User: The target is chemotaxis protein CheY from Campylobacterales: MKKLKKLIVLYVEDEEKIIEKYAYFLKEYCHTVHVARDGEEAYALYKEHKPHLIVMDLLIPKLNGVGLAKKIRAENDAVAMIALTAYSDREILLNVVDLNFSSYLIKPVGRANLIQALVKVSNKIYDGRNIYLPHDCIWDTKSQTLFCNDVAINLTKRELKFFELLVQRGGIPCNDAEILFHVWEDEEDKSITNASIRTLVKNLRKKIPKNLIKNQYGVGYKIDL

The starting minibinder is: GYGPPEANAALRARVDQLLVKFSDDPEVADLLDRVADAESQEEFFRTMDALYPASQRWHARNQ

Folding the sequences together gives this model.
Amino acid sequence: MKKLKKLIVLYVEDEEKIIEKYAYFLKEYCHTVHVARDGEEAYALYKEHKPHLIVMDLLIPKLNGVGLAKKIRAENDAVAMIALTAYSDREILLNVVDLNFSSYLIKPVGRANLIQALVKVSNKIYDGRNIYLPHDCIWDTKSQTLFCNDVAINLTKRELKFFELLVQRGGIPCNDAEILFHVWEDEEDKSITNASIRTLVKNLRKKIPKNLIKNQYGVGYKIDL
Amino acid sequence: GYGPPEANAALRARVDQLLVKFSDDPEVADLLDRVADAESQEEFFRTMDALYPASQRWHARNQ
């Protein structure tokens, strides 16, 4: 339940009475809920807000839920997606089976079932001690050790601080000023610059899977959680 | 199948497309065939409840 308060959710539904009911419910449990009423709006909000979870009705106007999911998966294999469907829509569920949805829910969606799905997604992101990362990587928050493909990665002091910052941000990009402040906070030498960040990232990328650390152009560095 | 013949044919056609993608995973392939051959709504969705986690495990291995 506390992990739900960290979730940024995009809720995609076109029917206003349904939106009023479930958006209010989601906002009670989650950190932030963005609501989209069609697939084009949903894609724009997804790009703008970078949600942890998308809860989508598969039958929505303009860009439908299958099209939306395909478009998102063409660029992001990490964001969690939950499909909302009806018993009569069995074929549309097959159209998204290969798109890596976390689960599906049959409408009308009970509150208990929705909470269970949210908790399941949250638990995958936040495992209490271990944080499960893309590319078969695991961050052990207690020992502050990174494992990739079951091998412990030897991080320097600055690499460790940097990685810890990215994990703490939960997928929200860190800009250069934040990185300089956190990673070099104990450094007395005023010669540390933005170039130091690029060198740090270059060296770290030699040790970890490609694309684990992503650069969001004009914003900063992140790990997709 | 438990629906109209045209719907069952469309379902089988979609399953056959998915079987190409998941051909290296016997568990997913078996579940896909069982979805196509389901004789009731209950059987279909019970099988889907197993299929979605299996497909997720496939995706995790193939990233």

Model: All structures and binding effects here are computed estimates, untested by experiment.

User: Binder Ser55, in helix 3, hydrogen-bonds to the backbone of target Val97. Is serine 55 to valine bad news for binding?

Model: No, the prediction is neutral, so the parent stays. Valine rests against target Val97, and that nonpolar contact may offset the lost hydrogen bond.

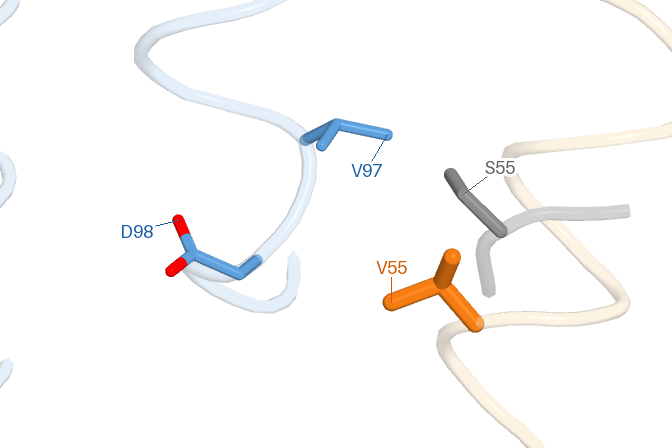
Serine 55 to valine, with the old side chain gray, the new one orange, and target Val97 and Asp98 blue. Each close-up shows one of several predicted models, with close polar atoms joined by dashes; the text goes by what most predictions agree on, which may be fewer bonds.

User: Binder His59, in helix 3, touches target Asp98 and Asn100, hydrogen-bonding to the former's backbone. Classify histidine 59 to tyrosine as affinity-enhancing, affinity-reducing or neutral.

Model: Affinity-enhancing in the model, and this variant becomes the parent. Tyrosine still meets target Asn100 and bonds to the backbones of both Val97 and Asp98. Its longer reach probably allows the extra bond.

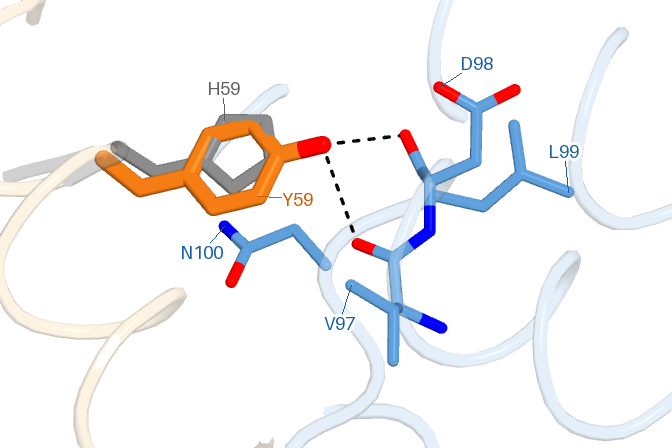
Histidine 59 to tyrosine, beside target Val97, Asp98 and Asn100.

User: Binder Gln63, in the terminal loop, only grazes target Asp77 and Asn100. How does glutamine 63 to arginine compare with the parent in affinity?

Model: It closely matches the parent's predicted affinity and is not kept. Arginine merely brushes those residues and target Ala78, probably too lightly to matter.

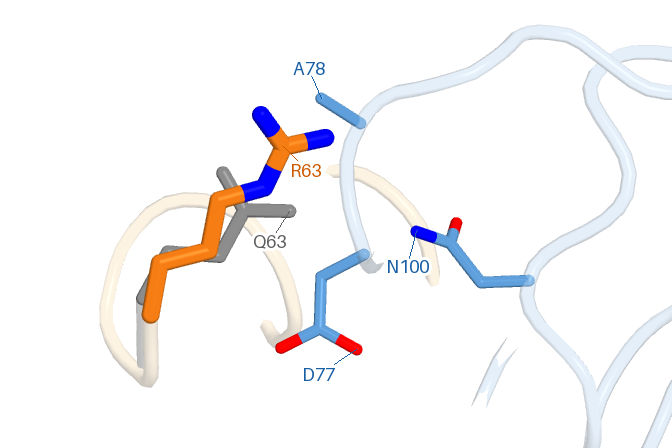
Glutamine 63 to arginine, near target Asp77, Ala78 and Asn100.

User: Binder Lys21, in helix 1, forms a salt bridge with target Asp98 and bonds to its backbone. I'm considering ordering lysine 21 to glutamate. Does it bind better or worse?

Model: Far worse; predicted binding drops sharply, so lysine stays. Glutamate puts a negative charge beside target Asp98, likely turning attraction into repulsion.

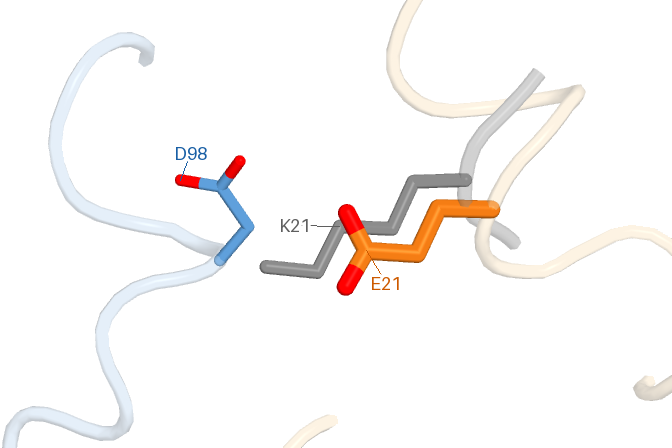
Lysine 21 to glutamate, with target Asp98.

User: Binder Leu11, in helix 1, lies against target Arg90 and Leu94. Is leucine 11 to valine bad news?

Model: No, modeled binding is about the same, and the parent stands. The shorter valine reaches target Arg90 but not Leu94. Binder Val35 picks up that contact, which may compensate.

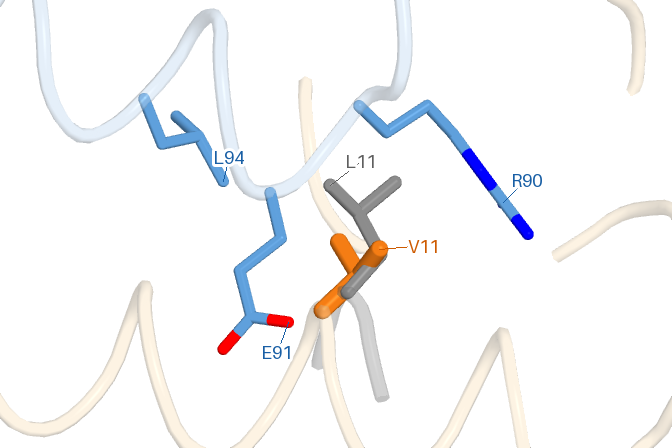
Leucine 11 to valine, facing target Arg90, Glu91 and Leu94.

User: Binder Leu51, in helix 3, contacts target Val97. Does leucine 51 to threonine count as enhancing, reducing or neutral?

Model: Affinity-reducing, by prediction, so leucine remains. Threonine still touches target Val97, but binder Tyr52 loses backbone hydrogen bonds to target Phe101 and Ser102. A smaller, more polar residue probably supports this hydrophobic patch less well.

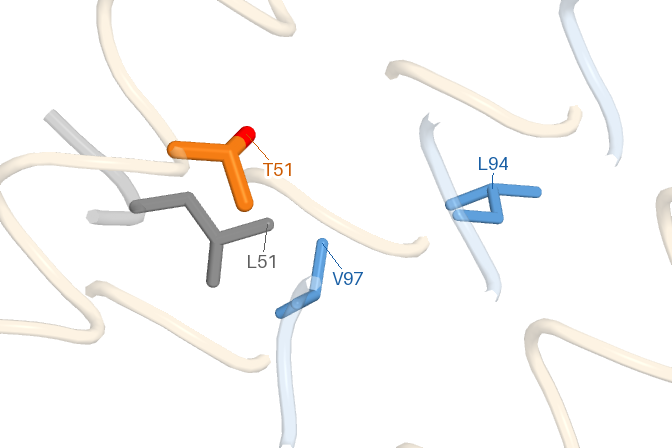
Leucine 51 to threonine, beside target Leu94 and Val97.

User: Binder Tyr52, in helix 3, lies against target Val96 and Phe101 through Tyr104, bonding to the backbones of Phe101, Ser102 and Ser103. How does tyrosine 52 to leucine compare with the parent?

Model: It is predicted to outperform the parent, and replaces it. Leucine gives up those bonds and nestles against target Val96, Val97 and Ser103. Binder Phe45 gains a backbone hydrogen bond with target Tyr104, which binder Met48 now touches too. A compact hydrophobic residue may let its neighbors settle better.

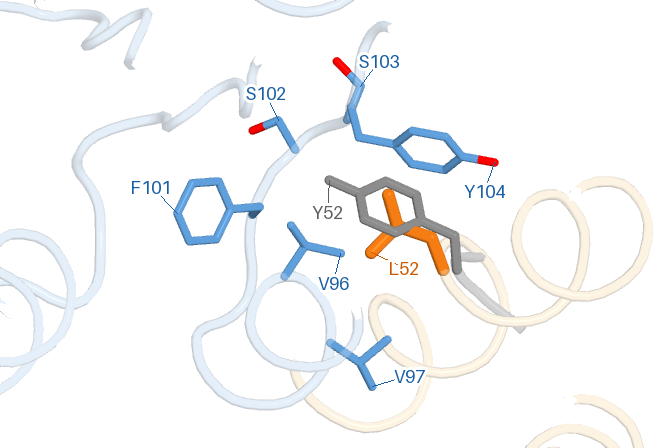
Tyrosine 52 to leucine, with target Val96, Val97 and Phe101 through Tyr104.

User: Binder Leu52 now touches target Val96, Val97 and Ser103. If I order leucine 52 to glutamate, should I expect better or worse binding?

Model: Expect much worse, so leucine is retained. Glutamate hydrogen-bonds to target Ser103 and forms a salt bridge with target Lys120, but leaves both valines. The polar gains probably cannot repay the lost hydrophobic contact and the cost of stripping water from a charge.

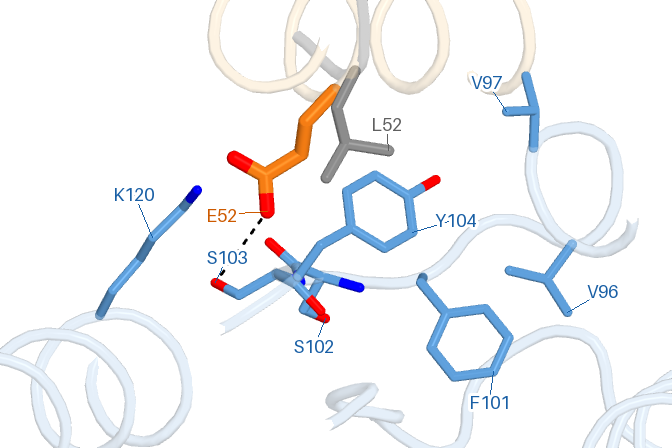
Leucine 52 to glutamate, among target Val96, Val97, Ser103 and Lys120.

User: Binder Leu18, in helix 1, rests on target Leu94 and Asp98. Is leucine 18 to arginine bad news?

Model: Yes, predicted binding suffers badly, and the variant is dropped. Arginine pairs with target Asp98 but leaves Leu94, while binder Arg14 loses its own salt bridge to that aspartate. The substitution seems to trade one bridge for another while sacrificing hydrophobic contact.

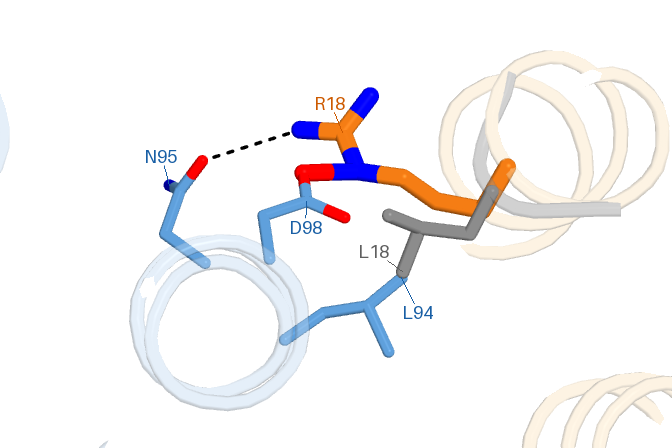
Leucine 18 to arginine, near target Leu94, Asn95 and Asp98.

User: Binder Phe22, in helix 1, touches target Val97. Classify phenylalanine 22 to valine by its effect on affinity.

Model: Neutral in the model, leaving the parent unchanged. Valine makes no lasting contact with the target, suggesting that the ring's contribution is small or easily replaced.

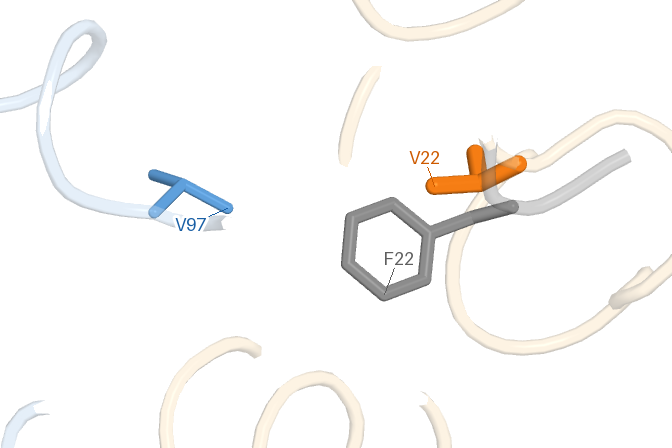
Phenylalanine 22 to valine, with target Val97.

User: Back at binder Leu18, against target Leu94 and Asp98, how does leucine 18 to lysine compare with the parent?

Model: Its computed affinity falls short, so leucine stays. Lysine touches target Asn95 and Val97 and bridges to Asp98. Again this position loses target Leu94 and binder Arg14 loses its bridge, suggesting that a nonpolar residue serves better here than another positive charge.

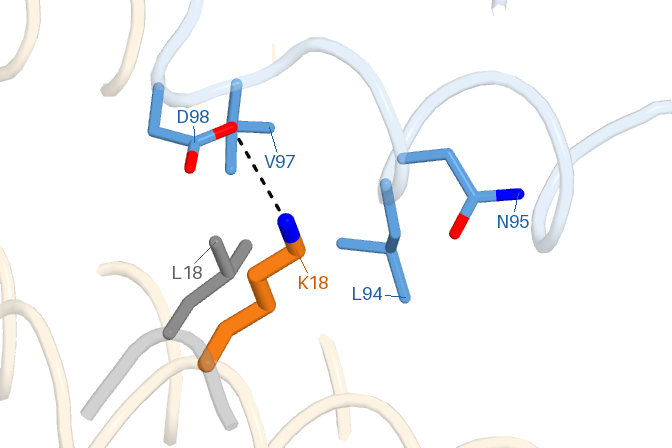
Leucine 18 to lysine, beside target Leu94, Asn95, Val97 and Asp98.

User: Binder Asp49, in helix 3, hydrogen-bonds to target Tyr104. Before I order aspartate 49 to leucine, does it bind better or worse?

Model: Worse; modeled binding falls steeply, and aspartate is kept. Leucine touches target Ile106 but cannot make that hydrogen bond, and binder Lys21 loses its bonds to target Asp98. The polar link may help hold the binder in position.

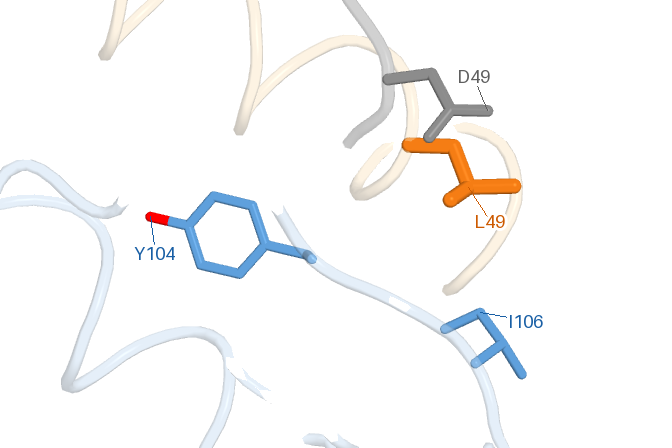
Aspartate 49 to leucine, near target Tyr104 and Ile106.

User: Binder Tyr59 bonds to the backbones of target Val97 and Asp98 and leans on Asn100. Is tyrosine 59 to aspartate bad news?

Model: Yes, binding is predicted to suffer, so tyrosine remains. Aspartate only skims target Asn100 and is probably too short for those backbone bonds. It also lacks tyrosine's hydrogen-bond donor.

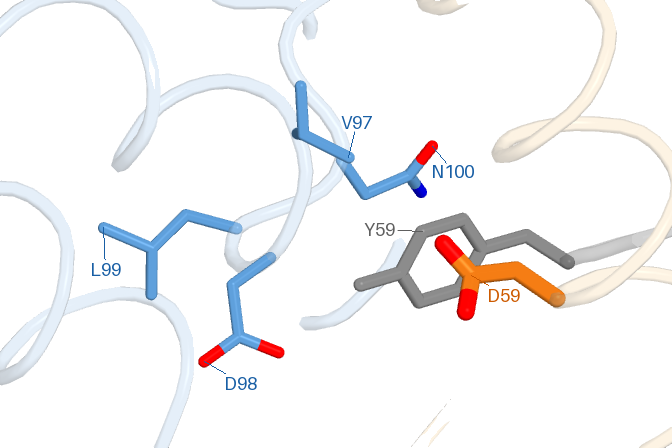
Tyrosine 59 to aspartate, with target Val97, Asp98 and Asn100.

User: Binder Phe44, in helix 3, lies against target Arg90. Is phenylalanine 44 to aspartate enhancing, reducing or neutral?

Model: Strongly affinity-reducing in the prediction, and not carried forward. Aspartate forms a salt bridge with target Arg90, but the binder shifts on the target. Binder Asn8 loses its hydrogen bond to that arginine, and binder Leu11 leaves target Leu94. The ring's bulk likely braces this region.

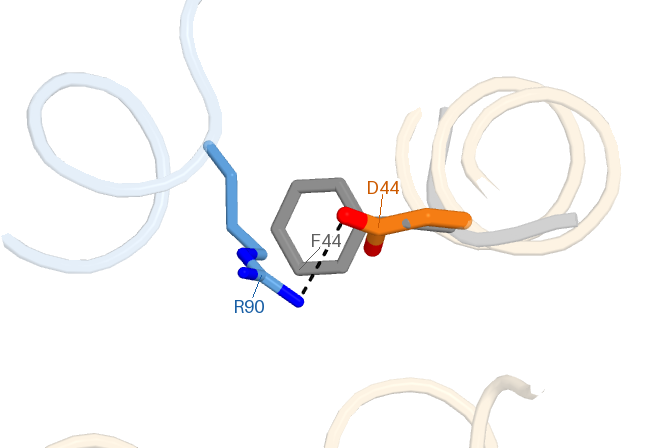
Phenylalanine 44 to aspartate beside target Arg90, with the old binder overlaid on the new pose.

User: Binder Pro53, in helix 3, has no consistent contact with the target. How does proline 53 to valine compare with the parent?

Model: It outperforms the parent in predicted binding and is adopted. Valine makes no lasting target contact either, so contacts do not explain the gain. Proline lacks the backbone hydrogen used in helical bonding, so replacing it may steady the helix.

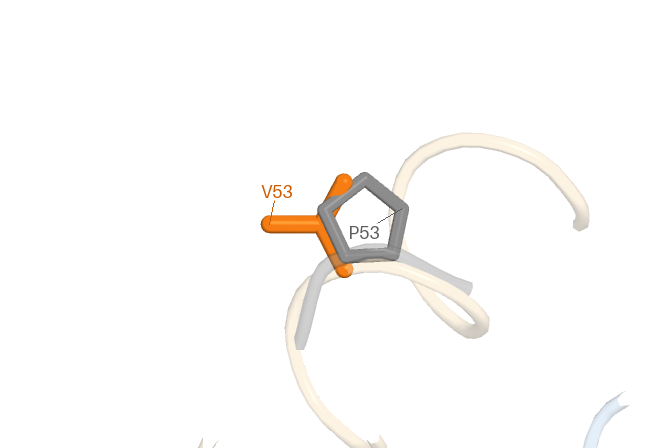
Proline 53 to valine, with no target residue close enough to draw.

User: Which design is best overall?

Model: The one combining histidine 59 to tyrosine, tyrosine 52 to leucine and proline 53 to valine, predicted to bind far better than the start: GYGPPEANAALRARVDQLLVKFSDDPEVADLLDRVADAESQEEFFRTMDALLVASQRWYARNQ

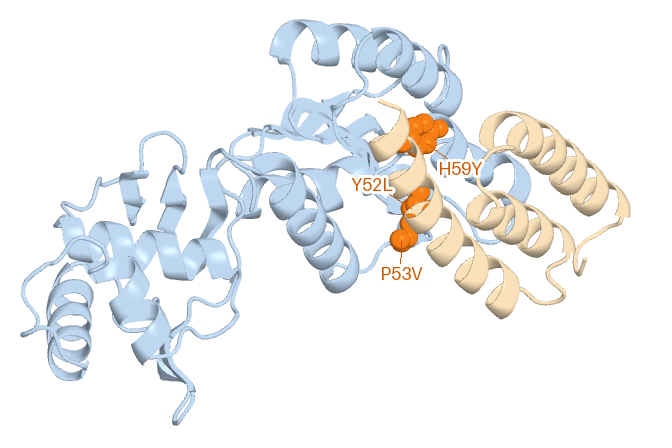
The final complex, with the target pale blue, the binder pale orange and the substituted side chains as orange spheres.

User: What does this target want from a binder?

Model: The predictions favor nonpolar side chains over the target's helical patch of Leu93, Leu94, Val96 and Val97, notably leucines at binder positions 18, 51 and 52. Binder Phe45 and Met48 also cover target Leu93 and Tyr104, though no variant tests them. Against target Arg90, binder position 44 fares better with a ring than an acid.

Around that core, they favor well-placed polar groups: positive binder Lys21 at target Asp98, binder Asp49 bonding to target Tyr104, and binder Tyr59 reaching the target backbone. Binder positions 11, 22, 55 and 63 tolerate the substitutions tried.

They disfavor acids at binder positions 21, 44, 52 and 59, positive charge at 18, threonine at 51, leucine at 49 and proline at 53. Each variant that trades a hydrophobic residue for a new salt bridge is predicted to bind worse.